Substitutions in a minibinder against a MSMEG_0570 family protein

The site on this target, a MSMEG_0570 family nitrogen starvation response protein from Flavobacteriaceae, posed a mixed chemical problem. Aromatic and aliphatic side chains, which favor burial, lay beside hydroxyls, backbone groups and a lysine, which are costly to take out of water without a polar partner. The binder was an 85-residue minibinder. Every structure and every effect on binding here came from computational modelling of the interface, not from measurement.

Target sequence: MPVTYVHIELPDRRTDQIYSPSSIIETYFNPGDDLPIDTFLSICSEGLEEASERVRQKFGYACTSAIAEYQRIHVLCQNYDSSKKIKIISIK

Starting binder sequence: SSHITIARLIETLKEIAAEAQARGGNPHLIPDLRSLIRFYERLFAELGGDEDALVDEEDHQFIVDTIRHHLPEFENHPLMRRLLQ

Modelled complex:
């Protein structure tokens, strides 16, 4: 259950990475995808929720880091018009 | 193996949490560290207080990566070195 980063490109060409406490996030994104922001946020929410559940199953606690990462990404996406897209660069 | 013992991990995580709290807190990391400490304290007791029992390698790497993510300024910190051995 390694910590995993989803590398993304924002609509203004800046890059960021999504922290996940579990590699299960790999099943939620495909490198090369160019996703509408609403779709990206929905997938991100589902993936980080499952990643957090993997931590809970192993160690018995809800991973607040995964919850906070989704909130950070959600706020980040508010800087862009809803017609813009997020590109998935790589997952590591 | 160069893996950290459960006893050393508990002690080191407590010191990392205290240092993070002293630096202004980390609302995303500190609760998680305290939960990990409780998990390993329980495991340590279940193992009869075995001072030589080792942390599982995958779990150790997860903990290292979590701390590196939330406290990147700790990369050269003595507590990080203790965590990595």
């Amino acid at each position: 259950m390694p910590v995993t980063y989803v590398h993304i490109e924002l609509p203004d060409r800046r890059t960021d990475q999504i922290y996940s406490p579990s590699s299960i996030i790999e099943t939620y994104f495909n490198p090369g995808d160019d996703l509408p922001i609403d779709t990206f946020l929905s997938i991100c929410s589902e993936g980080l929720e499952e990643a957090s559940e993997r931590v809970r199953q192993k160690f018995g606690y809800a991973c607040t880091s995964a919850i906070a990462e989704y909130q950070r990404i959600h706020v980040l996406c508010q800087n862009y018009d809803s017609s813009k897209k997020i590109k998935i660069i790589s997952i590591k | 193996s160069s893996h950290i013992t459960i006893a050393r991990l508990i002690e080191t995580l407590k010191e990392i949490a205290a240092e993070a709290q002293a630096r202004g807190g980390n609302p995303h990391l500190i609760p998680d560290l305290r939960s990990l400490i409780r998990f390993y304290e329980r495991l340590f007791a279940e193992l009869g207080g075995d001072e030589d029992a080792l942390v599982d390698e995958e779990d150790h790497q997860f903990i290292v990566d979590t701390i590196r993510h939330h406290l990147p300024e700790f990369e050269n910190h003595p507590l990080m070195r203790r965590l990595l051995q």

In the starting model, binder helix 2 placed H28 and D32 at target T64 and S65, and laid S35, L36, F39 and Y40 across the patch formed by target F59 and Y61. Helix 3 contributed D59, F62, D65, H69 and H70. Each variant was made from the best design so far and compared with it, and substitutions were carried forward only when predicted affinity increased.

The first variant combined L36S in helix 2 with D65M in helix 3, and predicted affinity decreased sharply. Binder L36 had rested against target F59 and Y61, and binder D65 against target V3, but the variant could not be placed reliably on the target. Putting a small hydroxyl side chain beside aromatic rings was a plausible cause, though the two substitutions were not separated.

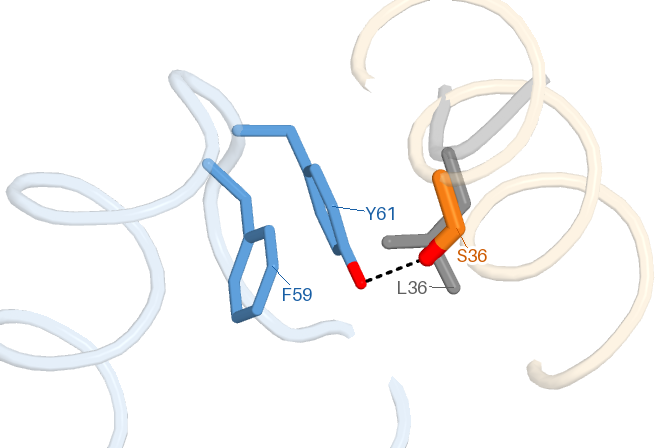
Binder L36S beside target F59 and Y61, with the old side chain in gray, the new one in orange and target residues in blue. Each close-up shows one of several predicted models, with close polar atoms joined by dashes; some don't hold up in repeat predictions, and the text doesn't count them.

D32S, in helix 2, left predicted affinity about the same and was not kept. The binder's aspartate had hydrogen bonded to target T64 and S65, including the T64 backbone, whereas serine retained only the contact with target Y61. Binder H28 gained a hydrogen bond to target T64, which may have offset the loss.

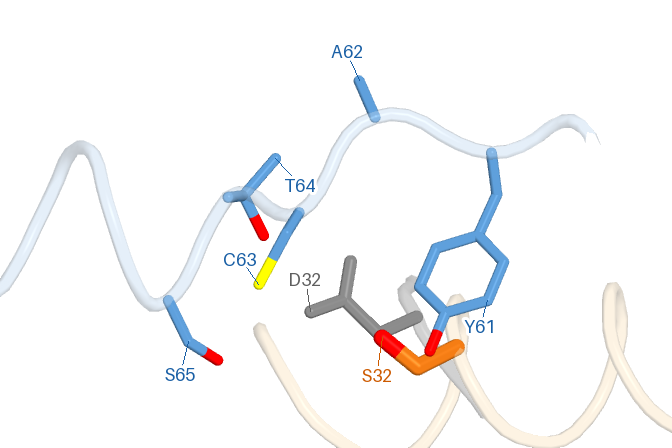
Binder D32S with target Y61, A62, C63, T64 and S65.

With F39M in helix 2, predicted affinity decreased. Methionine still touched target F59, as the phenylalanine had, but neighboring binder Y40 lost its contact with that ring. A flexible chain probably supported this aromatic cluster less well than a flat, rigid one.

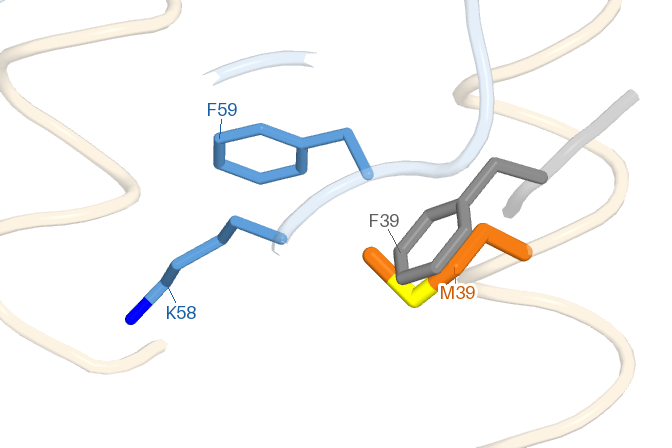
Binder F39M with target K58 and F59.

F62M, in helix 3, lowered predicted affinity. Binder F62 had spanned target V3, P21, V55 and F59, and methionine reached only F59. Elsewhere, binder D32 gained contacts with target C63 and T64, and binder T66 a hydrogen bond to target Y19, while binder H69 lost its bond to target Y5. The gains apparently did not make up for poorer coverage of the hydrophobic patch.

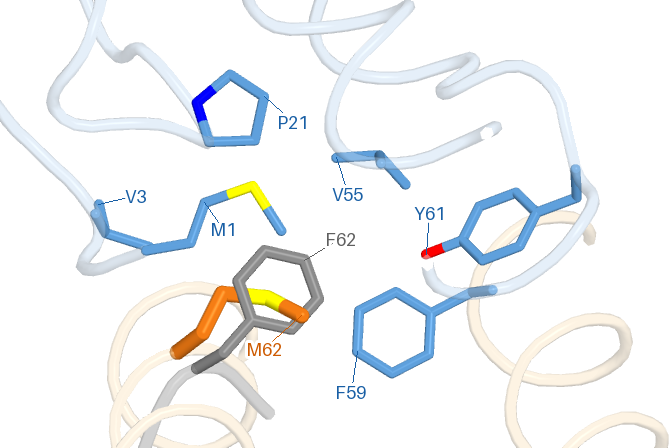
Binder F62M among target M1, V3, P21, V55, F59 and Y61.

At the same position, F62V caused a large decrease in predicted affinity. No dependable binding arrangement emerged, so the new contacts could not be read. Valine is hydrophobic but short and branched near the backbone, and it probably could not bridge from target V3 to F59 as the ring had.

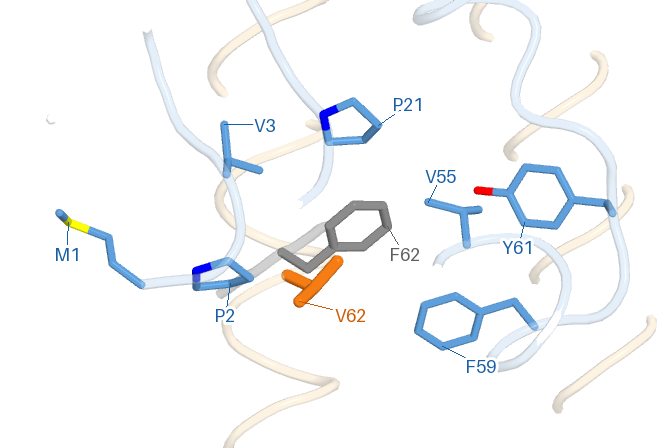
Binder F62V among target M1, P2, V3, P21, V55, F59 and Y61.

When D59F and F62I were made together in helix 3, predicted affinity fell steeply. The binder's position on the target became uncertain. D59F removed the charge that had formed a salt bridge with target K58, and F62I put another branched aliphatic residue in place of the ring. Either or both could have been responsible.

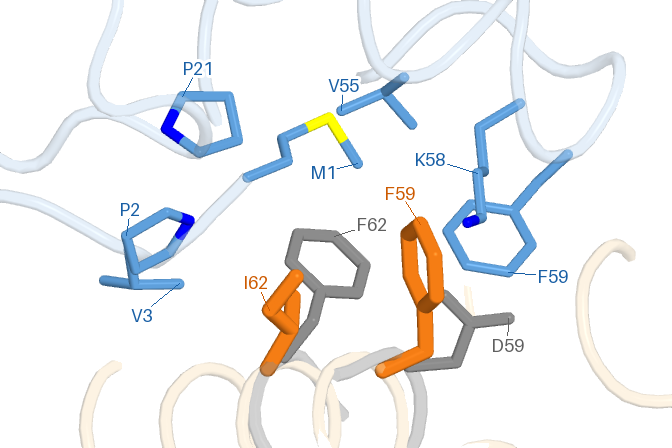
Binder F62I and D59F, laid onto the earlier design's pose, with target M1, P2, V3, P21, V55, K58 and F59.

S35G, in helix 2, increased predicted affinity and was carried forward. Serine had lain against target Y61, while glycine only grazed target F59 and Y61. The contacts did not explain the gain, and glycine usually costs helix stability. One possibility was that removing the side chain let the tyrosine ring settle against the helix without burying a hydroxyl.

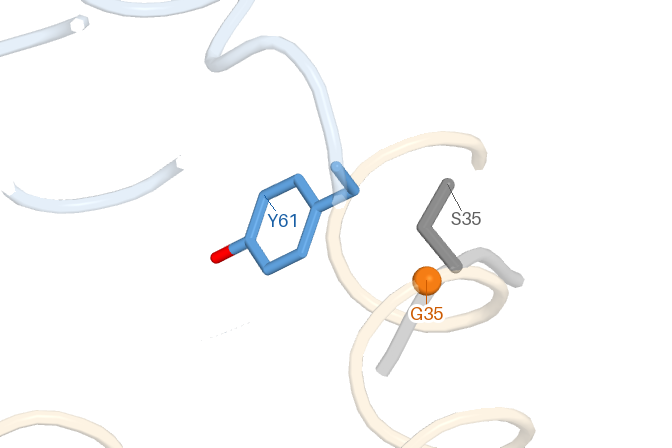
Binder S35G beside target Y61.

On the design carrying S35G, D32F decreased predicted affinity. Phenylalanine stayed against target Y61 but gave up the aspartate's contact with target C63 and its hydrogen bonds to T64 and S65. Binder H28 again gained a bond to target T64, but this time binder L36 lost contact with target Y61. Since serine had been tolerated without those hydrogen bonds, the ring's bulk and lack of polarity were the likelier problems.

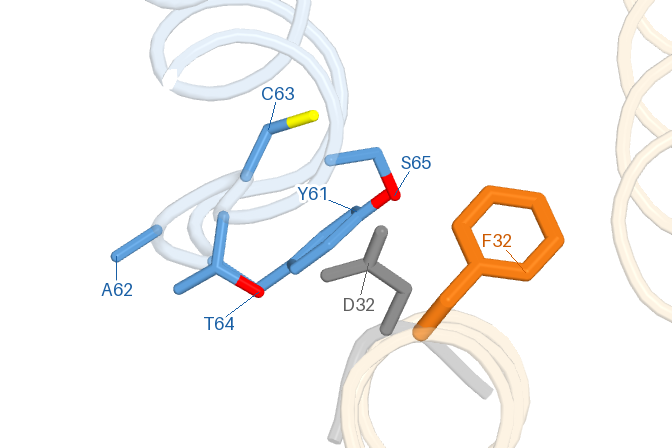
Binder D32F with target Y61, A62, C63, T64 and S65.

Next came F39A, for which predicted affinity went down. Alanine remained in contact with target F59, and binder R42 gained a hydrogen bond to that residue's backbone. A methyl group offers much less surface than a phenyl ring, and the new bond seemed insufficient to compensate.

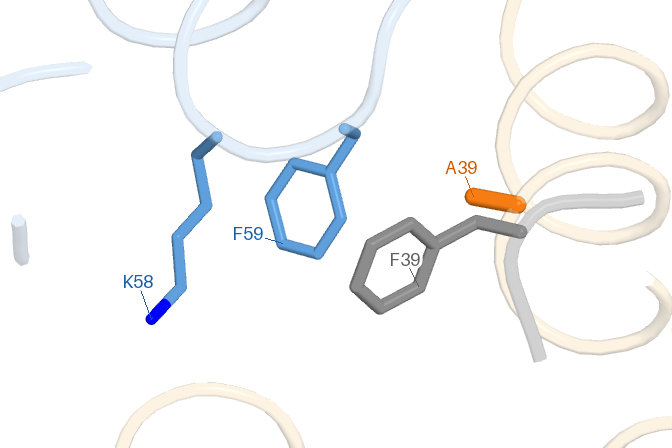
Binder F39A with target K58 and F59.

F39M was tried again, now alongside binder G35, and the decrease in predicted affinity was large. Both the old and new side chains touched target F59, so the contacts left the size of the drop unexplained. Taken together, the results at binder position 39 suggested a preference for the aromatic ring.

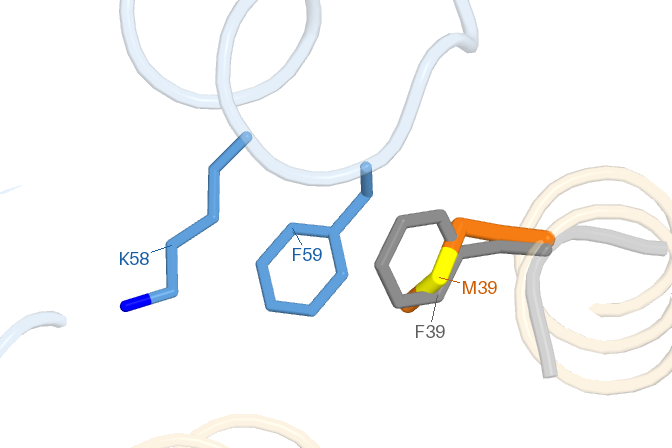
Binder F39M beside target K58 and F59.

Y40R, in helix 2, greatly reduced predicted affinity. The binder's tyrosine had leaned on target F59, and with arginine the model gave no trustworthy complex. A flexible, charged side chain was probably a poor replacement at the edge of an aromatic cluster, although an effect on the binder's own fold was also possible.

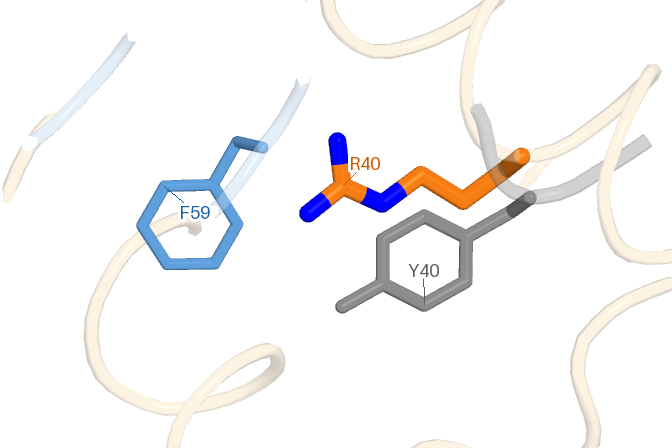
Binder Y40R beside target F59.

Pairing D59M with D65Y in helix 3 sent predicted affinity far down. Binder D59 had paired with target K58 and touched target F59, and binder D65 had touched target V3. The variant had no reliable docked position to compare with these. Loss of the salt bridge may have contributed, but neither substitution was tested alone.

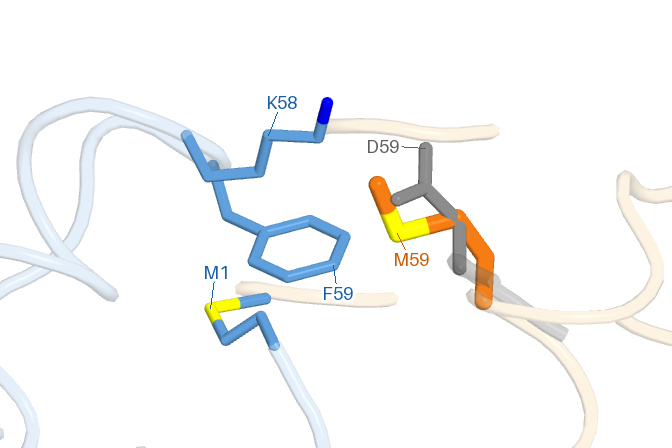
Binder D59M with target M1, K58 and F59.

After H69L in helix 3, predicted affinity decreased. Leucine preserved the histidine's contacts with target Y5 and Y19 but could not hydrogen bond to Y5. A flat, polar ring may suit these tyrosines better than an aliphatic group, since it can complement both their rings and their hydroxyls.

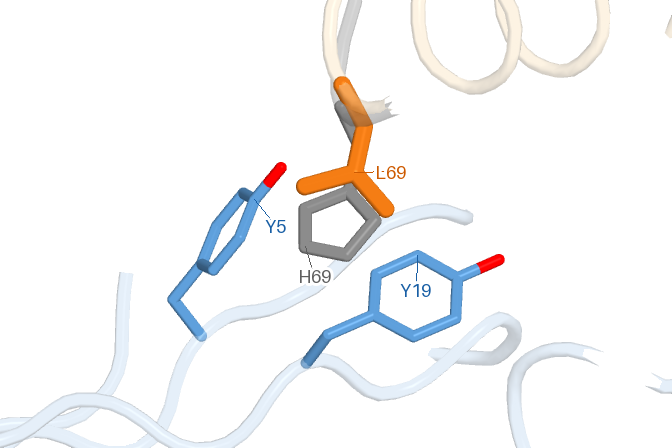
Binder H69L with target Y5 and Y19.

The combination of L36F and F62M made little difference to predicted affinity and was not retained. Binder F36 touched target F59 and Y61 as leucine had, and binder M62 again reached only target F59. Binder D32 traded its hydrogen bonding with target T64 for a bond to Y61, while binder H28 gained a bond to T64. Binder F39 also reached target K58, and binder Y40 left target F59. Because F62M alone had been unfavorable, the larger ring at binder position 36 may have compensated, though that earlier test lacked S35G.

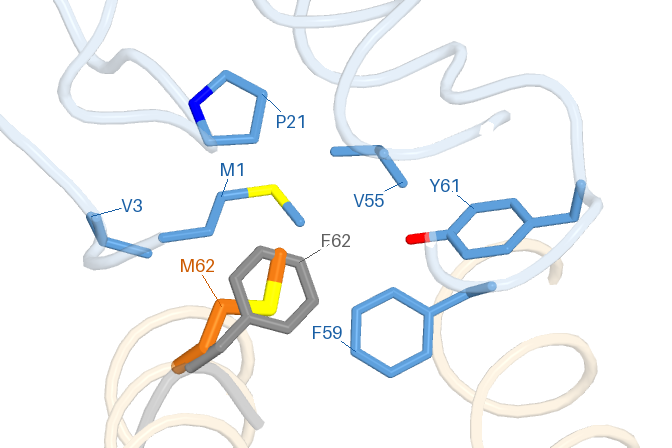
Binder F62M with target M1, V3, P21, V55, F59 and Y61.

With H70V in helix 3, predicted affinity increased, and this variant became the best design so far. Histidine had hydrogen bonded to target S65, which valine scarcely reached. Binder F62 gained a contact with target M1, and binder H69 lost its hydrogen bond to target Y5, so that bond appeared dispensable here. The histidine at position 70 may have cost more to strip of water than its hydrogen bond returned.

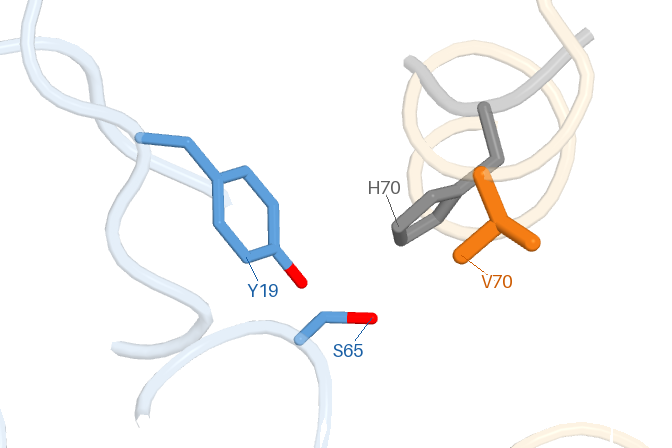
Binder H70V with target Y19 and S65.

D32G, made on the design carrying S35G and H70V, produced a large drop in predicted affinity. Aspartate had contacted target Y61, C63 and T64 and hydrogen bonded to the side chains and backbone of T64 and S65. Glycine merely brushed Y61. Binder D59 also lost contact with target F59, while binder E58 gained a bond to the backbone of target M1. Unlike serine, glycine left no polar side chain here, and so near binder G35 it may also have loosened helix 2.

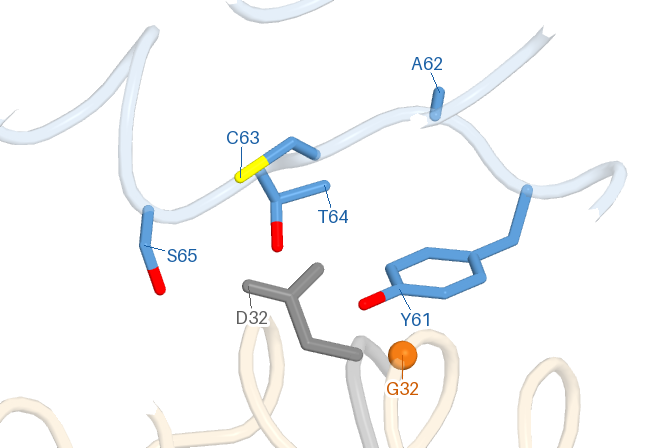
Binder D32G with target Y61, A62, C63, T64 and S65.

H28V in helix 2 and V70F in helix 3 together raised predicted affinity, and both were carried forward. Binder H28 had made a backbone hydrogen bond to target T64, whereas V28 sat against target S65 and A68. Binder F70 lay against target Y19 and S65, extending well beyond the valine's reach. Binder P31 now met target T64, and binder T66 and H69 hydrogen bonded to target Y19 and Y5 respectively, although binder F62 lost target V55. Closer nonpolar packing around target S65 was a reasonable explanation, but neither substitution could be credited alone.

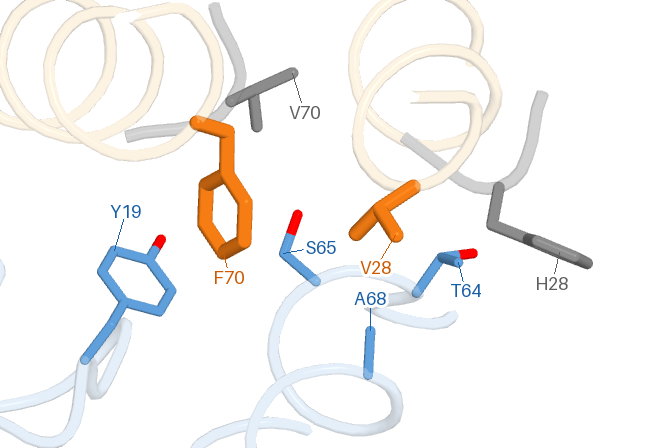
Binder H28V and V70F with target Y19, T64, S65 and A68.

A variant with D59L and F62Y showed decreased predicted affinity. Binder L59 touched target K58 and F59 but could not form the aspartate's salt bridge. Binder Y62 kept the phenylalanine's contacts with target M1, V3, P21 and F59, while bringing a hydroxyl into largely nonpolar surroundings. The penalty could have come from the lost charge pair, the added hydroxyl or both.

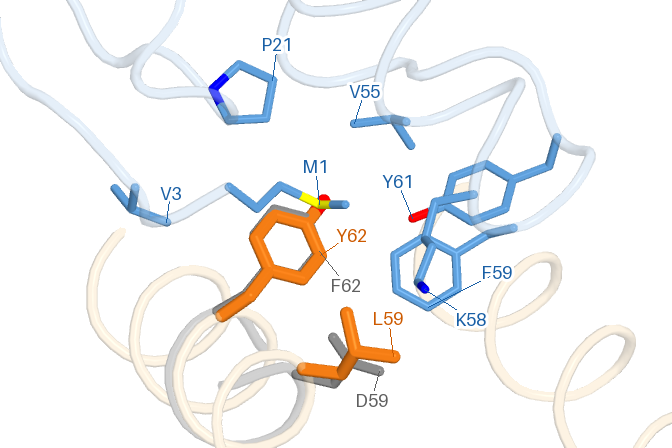
Binder F62Y and D59L with target M1, V3, P21, V55, K58, F59 and Y61.

L29F, in helix 2, lowered predicted affinity. Leucine and phenylalanine both made only glancing contact with target S65, and binder P31 lost its contact with target T64. The larger side chain added no evident interface and may have shifted this part of the helix.

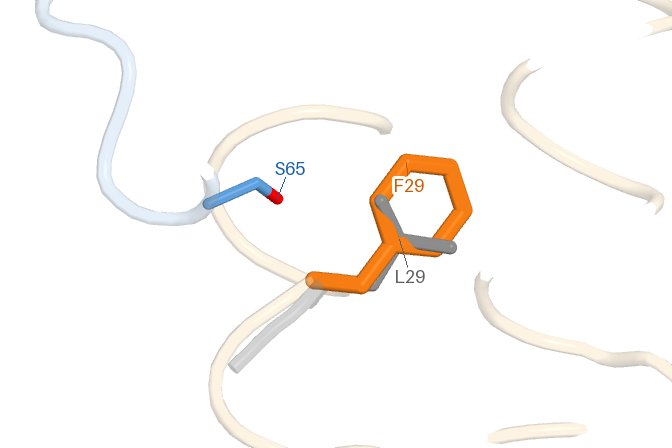
Binder L29F beside target S65.

The best design overall was the variant that introduced H28V and V70F. It differed from the start by H28V, S35G and H70F, its predicted affinity was far higher, and its interface was modelled with confidence.

Final binder sequence: SSHITIARLIETLKEIAAEAQARGGNPVLIPDLRGLIRFYERLFAELGGDEDALVDEEDHQFIVDTIRHFLPEFENHPLMRRLLQ

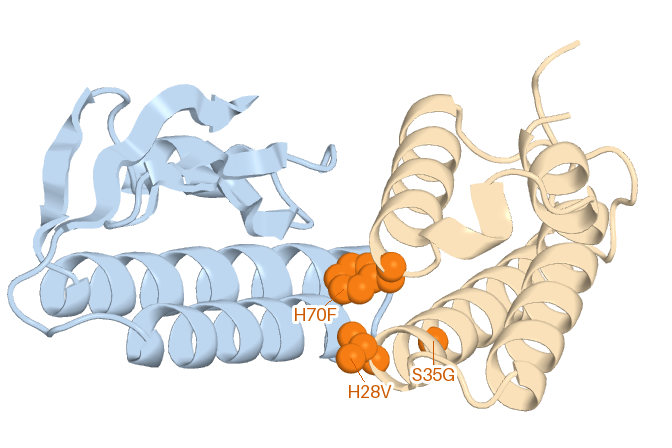
The whole final complex, with the target in pale blue, the binder in pale orange and the side chains that differ from the start as orange spheres.

The predictions favored a binder that surrounded target F59 with large hydrophobic side chains: L36, F39 and Y40 from helix 2, and F62 from helix 3, which also covered target M1, V3 and P21. Beside target Y61, they preferred glycine to serine at binder position 35. Around target S65, A68 and Y19, they preferred the binder pair V28 and F70 to the original histidines. The polar binder residues that stayed had well-matched partners: D32 at target T64 and S65, H69 at target Y5 and Y19, and D59 at target K58. Serine was tolerated at binder position 32 in the starting design, and the case for binder D59 rested only on paired substitutions.

The predictions argued against aliphatic replacements for binder F39, F62 or H69, with M62 tolerated only in a variant that also carried F36 and G35. They also disfavored arginine at binder position 40, glycine or phenylalanine at 32, and phenylalanine at 29. Overall, they favored broad aromatic coverage of the target's hydrophobic patch, with a small polar side chain facing the backbone and hydroxyls of target T64 and S65 and close nonpolar packing around it.